Designing a minibinder against a Streptomyces replication-relaxation family protein

A tryptophan on a short strand, lying beside a helix, marks the binding site on this target, a replication-relaxation family protein from Streptomyces. The sequence used may be just one domain of it. All structures and outcomes here were computed, and no affinity was measured.

Target sequence: MAASKTGLREHGLALVDTVIALHQAQLADHADWRVEAPHPTPAGNLLPDGVVLLADGSSAFVEIDRTMSYARLIAKLERYDAYRGAPAAGRGNATRPPRSHWQENYAGPSLDRPFPPVLFVFAPARRRAAPDTREAAFHERAGRVGSVDYRLTVATTTLALLTEHGAGRAVWRVVGNHRGEERRTMAALPKAR

Starting binder, 63 residues: MKFILRVNGKKVHVENVDQVDASPGYSVIVTDKDGNYIELVFDSEEQRDRAKEIIELLAEYLR

Modelled complex:
């Protein structure tokens, strides 16, 4: 399963544009952007398109979608939930209980940060419905995934909104939000439980 | 502008990247402007190719 050179470049450009938009909006720290970082689950590694350190010290997962089926997008949410629930590695000790991978990497030294939000960016691709159409269809389907409303914060935007309006504007839709098409700023996203 | 990517557990200072080369064994050699290099090794050709593309694109943006 090899991506074409054009598809690989277009996916990479969308990711780079997304991170730059976050930096331009002063939402992301330029010093801590991860790519191809494995995140263990019982079913194998989850590989976010990117993990970004936000200016407030929290992290966010970034997923670029150009071509994935809705079934695969929903499966990816289930993989994030499995990652969140993955058991702690190691044994811990009297002064430090064992921590799961996400707790070690994203919860902060006091375990006071919630599980990071998962940010989907819908980008154009040939022979695919427009990004806003795919975003809407994703919301309809993802709203039925129980973990989304309880354990995960999932938000979406389109690449065009990021590049034309800015990542700091009200460009993000929250999955499971029954207000329909309402968009929020990143600061207004709900925190995961 | 300083820009650090964390790739394969290593820090890549993208503002200082000169050259990025794919090599056998699902690896990428990233050479900086001072001639220093690092080797990034991945679990698959697909991961390697995605990482290489991202590093190249961001380095081009920062030129």
């Amino acid at each position: 399963m090899a991506a074409s050179k054009t598809g690989l470049r277009e996916h990479g450009l969308a990711l780079v544009d997304t991170v730059i938009a976050l930096h331009q909006a002063q939402l992301a720290d330029h010093a801590d952007w991860r790519v191809e970082a494995p995140h263990p689950t019982p079913a194998g590694n989850l590989l976010p398109d990117g993990v970004v350190l936000l200016a407030d010290g929290s992290s966010a997962f970034v997923e670029i979608d150009r071509t994935m089926s809705y079934a695969r997008l929903i499966a990816k949410l289930e993989r994030y939930d499995a990652y969140r629930g993955a058991p702690a590695a190691g044994r811990g000790n009297a002064t430090r209980p064992p921590r799961s991978h996400w707790q070690e990497n994203y919860a902060g030294p006091s375990l006071d940060r919630p599980f990071p939000p998962v940010l989907f960016v819908f980008a154009p691709a040939r022979r695919r419905a427009a990004p806003d159409t795919r975003e809407a269809a994703f919301h309809e389907r993802a709203g039925r995934v129980g973990s989304v409303d309880y354990r995960l914060t999932v938000a979406t935007t389109t690449l065009a909104l990021l590049t034309e309006h800015g990542a700091g504007r009200a460009v993000w839709r929250v999955v499971g939000n029954h207000r329909g098409e309402e968009r929020r700023t990143m600061a207004a996203l709900p925190k995961a439980r | 502008m300083k820009f650090i990517l964390r790739v394969n557990g290593k820090k890549v200072h993208v503002e200082n990247v000169d050259q990025v080369d794919a090599s056998p064994g699902y690896s990428v050699i990233v050479t900086d402007k001072d001639g220093n290099y690092i080797e990034l090794v991945f679990d698959s050709e697909e991961q390697r190719d995605r990482a290489k593309e991202i590093i190249e694109l961001l380095a081009e943006y920062l030129r």

In the starting model, the binder's first strand paired with the target strand around Trp33 through backbone hydrogen bonds. The binder's first helix lay along the target helix from Leu8 to Ile20. Salt bridges joined binder Arg6, Arg50 and Glu53 to target Asp32, Glu36 and Arg9, respectively. Each variant was made from the best design so far and compared with it.

Variant 1. F3L+Q47K+L57A changed the binder's N-terminal loop and its helix. Phe3 had rested against target Val19, His30 and Trp33, Gln47 had hydrogen-bonded to target Glu36, and Leu57 had covered target Gly12 and Leu13. Predicted binding was weaker, and the starting design was kept. Leu3 met target His23 and Ala57 met target Val16, while Lys47 found no lasting partner. Binder Ile4 also lost its backbone hydrogen bond to target His30. The losses probably outweighed the new contacts, though no single replacement could be blamed.

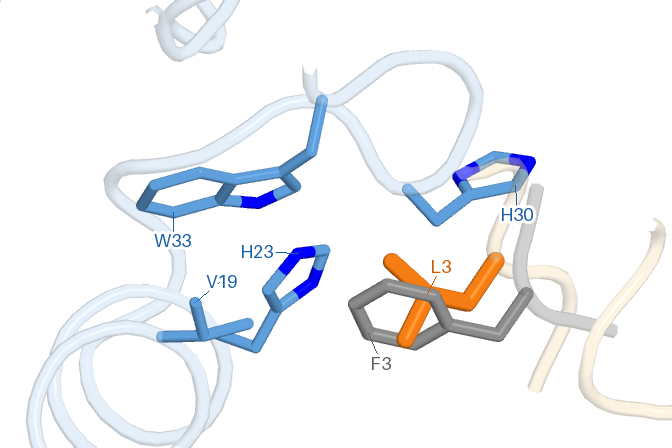
F3L beside target Val19, His23, His30 and Trp33, with the old side chain in gray, the new one in orange and target residues in blue. Only one of the repeated predictions is pictured each time, with dashes for its possible hydrogen bonds; some don't hold up in repeat predictions, and the text doesn't count them.

Variant 2. V7K+R50K put lysines in place of strand residue Val7, which touched target Val35, and helix residue Arg50, which lay against target Leu8 and formed the salt bridge to Glu36. The pair was predicted to be strongly deleterious and was dropped. The binder could not be placed reliably, so there were no new contacts to read. A charge beside a nonpolar valine may have been costly, and lysine, although positive like arginine, offers fewer hydrogen-bonding arrangements.

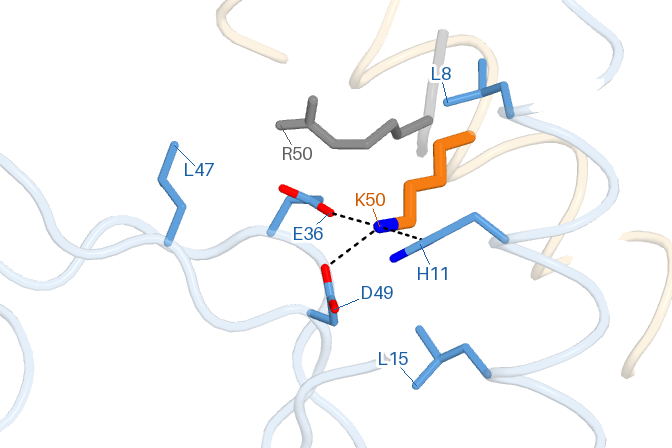
R50K with target Leu8, His11, Leu15 and Glu36 among the surrounding residues.

Variant 3. In M1Q+V7A+L57F, the binder residues replaced were Met1, which grazed target His30, Val7, next to target Val35, and Leu57, over target Gly12 and Leu13. Predicted binding was much weaker, leaving the starting design in place. The model again gave no dependable arrangement of the complex. Alanine may have removed useful packing from the strand, or the rigid phenylalanine ring may have crowded the target helix.

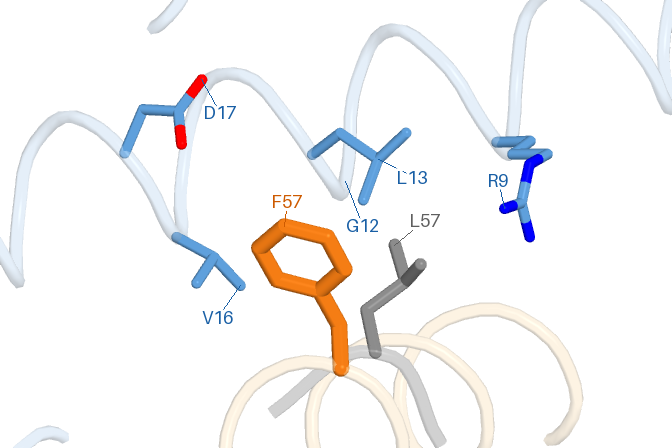
L57F near target Arg9, Gly12, Leu13, Val16 and Asp17.

Variant 4. M1R+F3L+Q47K replaced binder Met1, at the fringe of target His30, Phe3, against target Val19, His30 and Trp33, and Gln47, which touched target Glu36 and Leu47. Predicted binding was stronger, and this became the best design so far. The binder shifted, seating Leu3 against target Val19 and His23. The backbone of binder Lys2 gained a hydrogen bond to His23, and binder Ile4 switched its backbone partner from target His30 to Ala31. Arg1 and Lys47 made only glancing contacts, so the benefit plausibly came from the new seating. Since variant 1 also contained F3L+Q47K, the result evidently depended on the accompanying replacement.

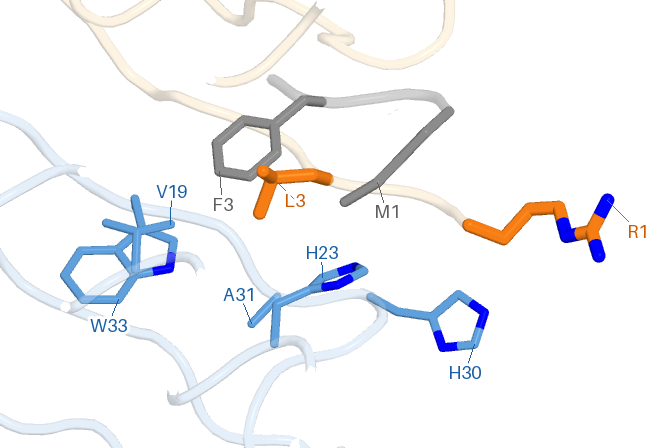
F3L and M1R with target Val19, His23, His30, Ala31 and Trp33.

Variant 5. R50Y+L62M altered two binder helix residues. In the shifted arrangement, Arg50 only brushed target Leu8, His11 and Gly12, and Leu62 scarcely reached target His23. The replacements were predicted to be beneficial, and both were carried forward. Tyr50 lay against target Leu8 and Gly12 and hydrogen-bonded to His11, while Met62 settled against His23. Glycine leaves a hollow on a helix surface that a flat ring can cover, which may explain the gain, although the flexible methionine could have contributed too.

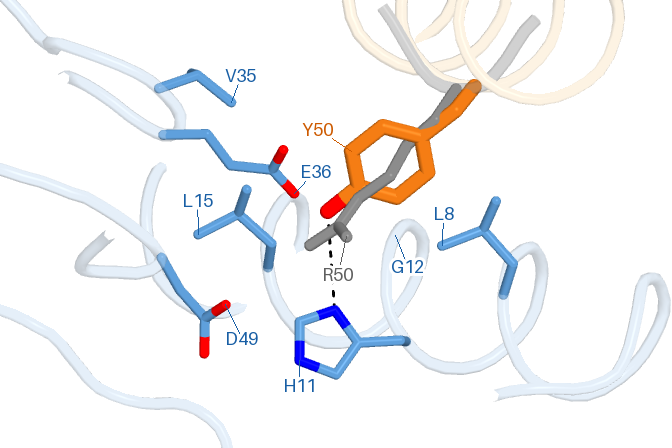
R50Y among target Leu8, His11, Gly12, Leu15 and Glu36.

Variant 6. R1K+Y61H changed both ends of the binder. Arg1 by now formed a salt bridge with target Asp29, and Tyr61 spanned target Ile20, His23 and Gln24, with a hydrogen bond to His23. Predicted binding fell sharply, and neither replacement was kept. Lys1 made no persistent contact. His61 retained the hydrogen bond and still touched Ile20 and Gln24, but no longer packed against His23. The lost salt bridge, the smaller and more polar ring, or both could have been responsible.

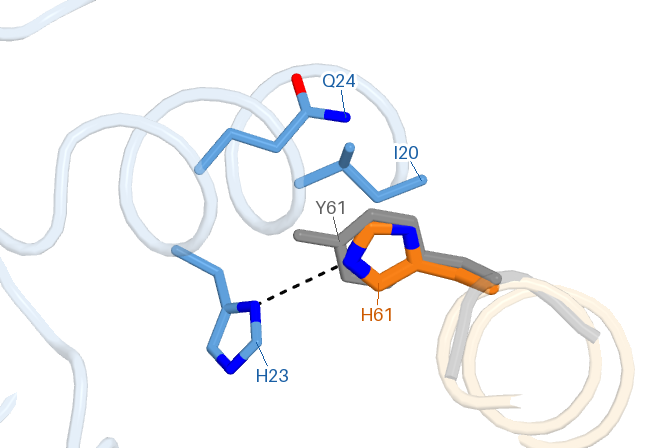
Y61H next to target Ile20, His23 and Gln24.

Variant 7. R6Q+E53S removed two binder charges. Arg6 on the strand paired with target Asp32 while lying close to the like-charged target Arg34, and Glu53 on the helix paired with target Arg9. The change was predicted to be about neutral and was not adopted. Gln6 hydrogen-bonded to Asp32 and preserved the backbone bonds to target Trp33 and Val35, whereas Ser53 had no stable contact. These salt bridges may have been worth little, as is common near solvent, or relief of the repulsion from Arg34 may have offset their loss.

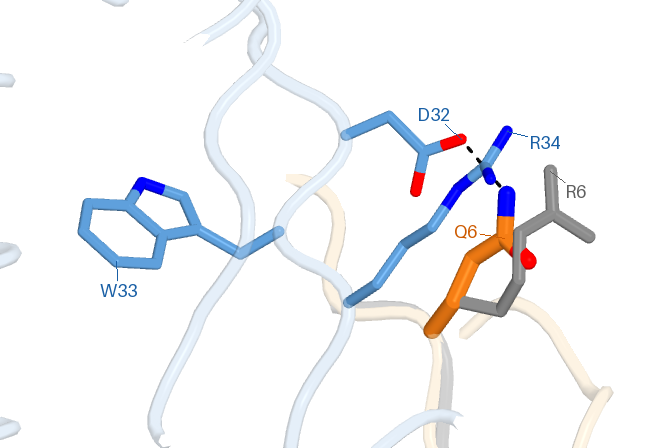
R6Q alongside target Asp32, Trp33 and Arg34.

Variant 8. A51I+L57A enlarged one binder helix residue and trimmed another. Ala51 had no regular contact with the target, and Leu57 rested on target Val16. Predicted binding was stronger, making this the best design so far. Ile51 lightly touched target Val35 and Glu36, and Ala57 still reached Val16. Elsewhere, binder Leu5 moved from target Trp33 to Val35, binder Glu46 met target Leu8, and Tyr50 packed against target His11. Redistributing bulk may have let the helix sit more snugly, but the contributions of the two replacements were not separated.

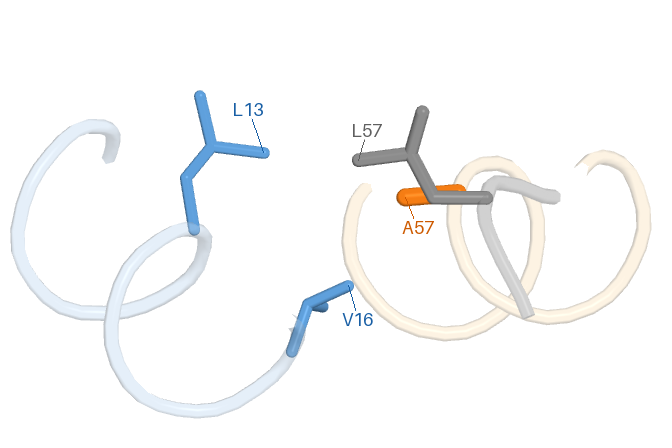
L57A with target Leu13 and Val16.

Variant 9. L5E+V7L changed the binder strand where Leu5 lay against target Val35 and Val7 just reached the same residue. The combination was predicted to be highly deleterious and was discarded. No trustworthy bound arrangement emerged. A likely cause was the cost of placing a carboxylate against a nonpolar surface, although leucine at position 7 also favors a strand less than valine does.

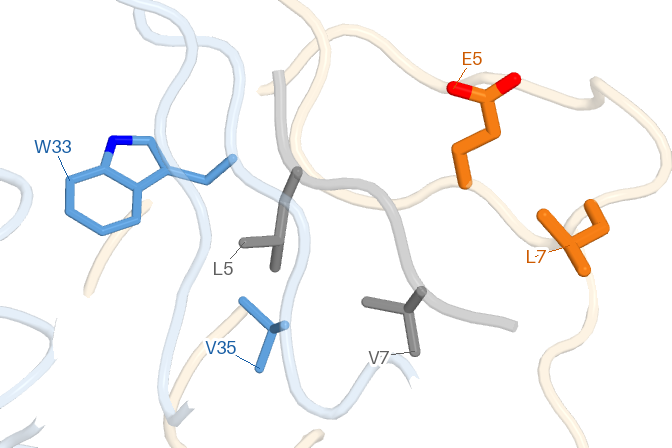
L5E and V7L near target Trp33 and Val35, with the variant laid onto the earlier design's pose.

Variant 10. L5K+Y50L replaced binder Leu5, the neighbor of target Val35, and Tyr50, whose ring spread over target Leu8, His11, Gly12 and Glu36. Predicted binding was far weaker, so the best design so far stood. Lys5 only skimmed target Trp33, and Leu50 retained Leu8 alone. Binder Arg6 also lost its backbone hydrogen bond to Val35. Both halves of the interface seem to have suffered, with looser strand pairing and less of the target helix covered.

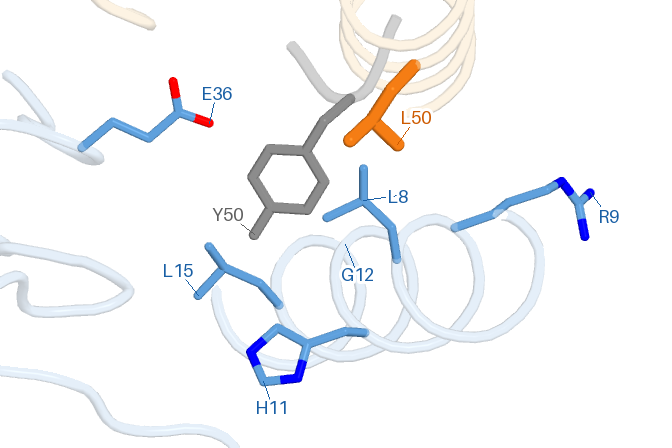
Y50L among target Leu8, Arg9, His11, Gly12, Leu15 and Glu36.

Variant 11. K2F+L3F+Y50F introduced three phenylalanines into the binder. Lys2 had bonded through its backbone to target His23, Leu3 had touched target Val19, His23 and Ala31, and Tyr50 had covered the patch around target Gly12. This set was predicted to be strongly deleterious and was not retained. Phe2 lost the backbone bond, and binder Leu58 lost contact with Val19. Yet Phe3 added target Trp33, and Phe50 kept the tyrosine's packing partners. Crowding at the N-terminus or the missing hydroxyl may have mattered, but the contacts did not readily explain so large a drop.

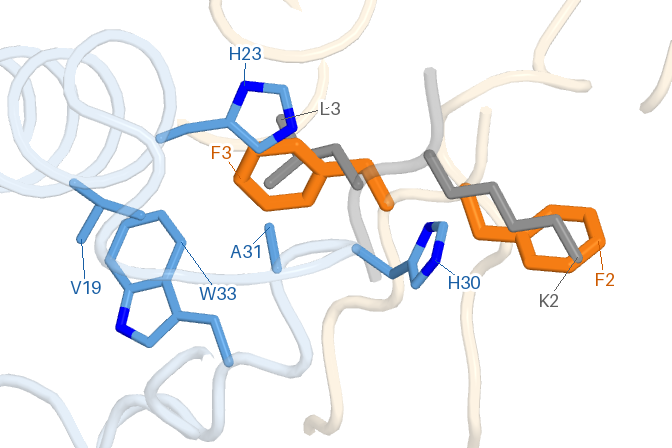
L3F and K2F beside target Val19, His23, His30, Ala31 and Trp33.

Variant 12. I4V+L5E altered adjacent binder strand residues. Ile4 had touched target Asp32 and made backbone hydrogen bonds to Ala31 and Trp33, while Leu5 sat against target Val35. Much weaker binding was predicted, and the variant was set aside. Val4 kept the backbone bonds but lost the Asp32 contact, and Glu5 remained against Val35. Together with variants 9 and 10, this suggested that a charge of either sign suits position 5 poorly, though none was tested alone.

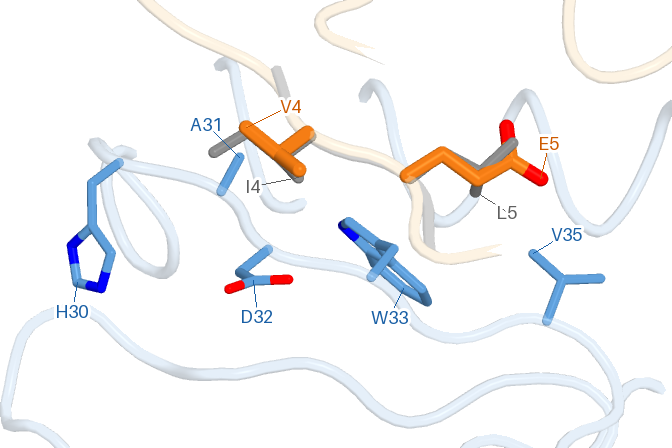
I4V and L5E along target His30, Ala31, Asp32, Trp33 and Val35.

Variant 13. R1Q+L58W+Y61T replaced binder Arg1, now hydrogen-bonded to the backbone of target His23, Leu58, against target Val16 and Val19, and Tyr61, across target Ile20, His23 and Gln24. Predicted binding weakened greatly, and nothing was carried forward. Trp58 reached target Trp33 as well as both valines, but Gln1 disengaged and Thr61 touched only Ile20. The backbone bond from binder Lys2 to His23 also disappeared. The loss of contacts around His23 probably dominated, and the bulky tryptophan may also have displaced the helix.

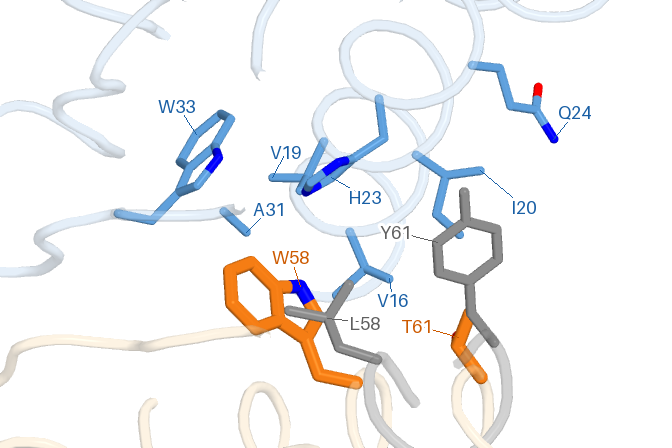
L58W and Y61T with target Val16, Val19, Ile20, His23, Gln24 and Trp33.

Variant 14. K2L+L58F changed binder Lys2, whose backbone bonded to target His23, and Leu58, which met target Val16 and Val19. The pair was predicted to be deleterious and was left behind. Leu2 preserved the backbone bond, and Phe58 added target Ile20 and Trp33, while binder Ile4 lost touch with target Asp32. The contacts gave no clear explanation. As with tryptophan in variant 13, a ring at position 58 may have touched more of the target while fitting less comfortably.

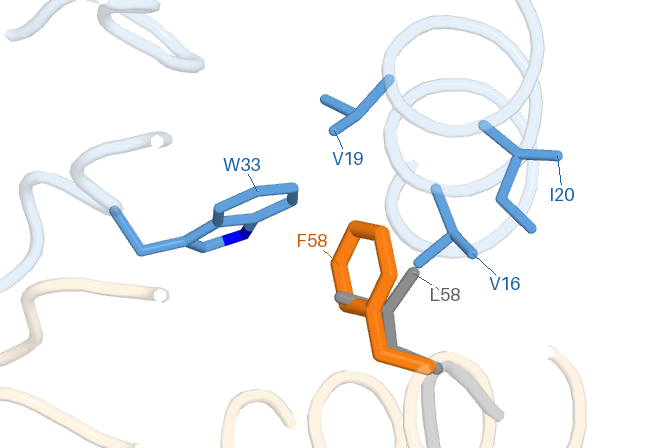
L58F near target Val16, Val19, Ile20 and Trp33.

Variant 15. K47L+Y50F made two binder helix positions less polar. Lys47 had only marginal contact with target Glu36, and Tyr50 lay over target Leu8, His11, Gly12 and Glu36. Predicted binding was far weaker, and the best design so far was unchanged. The complex could not be modelled with confidence. Phe50 had kept its place in variant 11, so removal of the hydroxyl may not have been the whole cause; losing a positive charge near Glu36 could also have mattered.

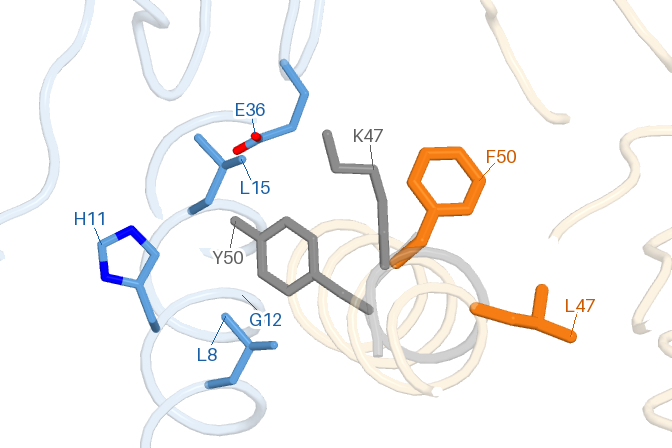
Y50F and K47L by target Leu8, His11, Gly12, Leu15 and Glu36, with the variant superimposed on the earlier design's pose.

Variant 16. L3K+R6L replaced binder Leu3, nestled among target Val19, His23 and Ala31, and Arg6, which touched target Arg34 and formed a salt bridge with Asp32. The replacements were predicted to be strongly deleterious and were rejected. Lys3 left Val19 and Ala31 and hydrogen-bonded to target His23, His30 and the Asp29 backbone. Leu6 kept its strand pairing but lost Asp32. The backbone bonds from binder Lys2 to His23 and from binder Ile4 to Ala31 also broke. Because variant 7 had tolerated loss of the salt bridge, the charge at position 3 was the likelier cause.

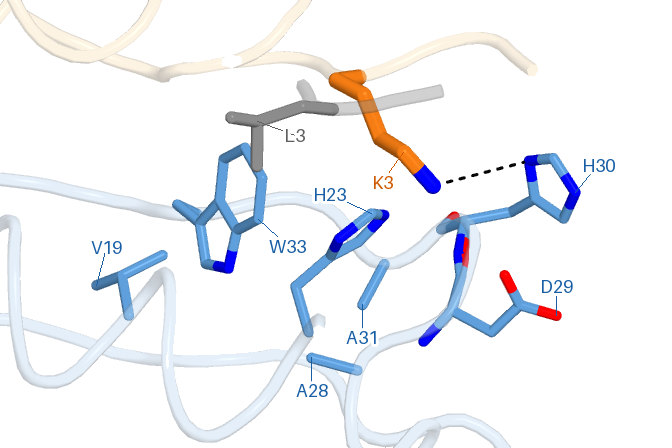
L3K amid target Val19, His23, Asp29, His30, Ala31 and Trp33.

The best design overall was variant 8, which carried M1R+F3L+Q47K+R50Y+A51I+L57A+L62M. Its predicted binding was much stronger than that of the starting design, and its interface was modelled with confidence.

Final binder: RKLILRVNGKKVHVENVDQVDASPGYSVIVTDKDGNYIELVFDSEEKRDYIKEIIEALAEYMR

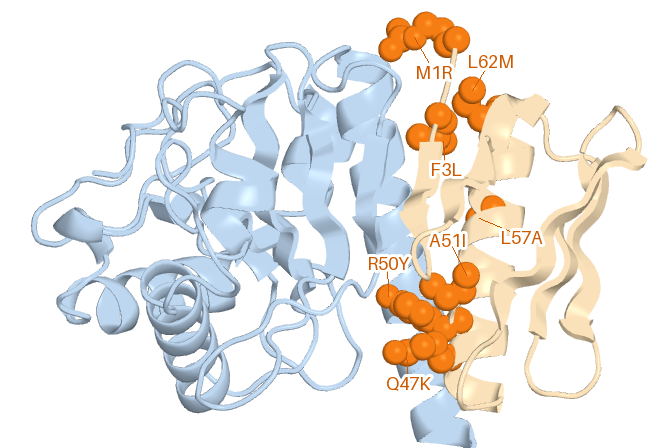
The whole final complex, with the target in pale blue, the binder in pale orange and side chains that differ from the start as orange spheres.

The predictions favored a binder that engaged the target's strand and helix together, although replacements always came in groups, so preferences at single positions remain inferences. Binder positions 4 and 6 supplied the backbone pairing with target Ala31, Trp33 and Val35. Next to them, the favored side chains were leucines, at position 3 against target Val19 and His23 and at position 5 against Val35. Along the binder helix, the predictions favored tyrosine at 50 over target Gly12, aliphatic residues at 54 and 58 around target Val16, and isoleucine at 51 combined with alanine at 57. Target His23 gathered contacts from binder Arg1, the Lys2 backbone, Leu3, Tyr61 and Met62, making it a center worth preserving.

The salt bridges from binder positions 6 and 53 appeared replaceable by neutral polar residues. The predictions argued against charges at positions 3 and 5, replacing Val7, aromatic rings at 58, and exchanging either interface tyrosine for a smaller side chain, even phenylalanine at 50.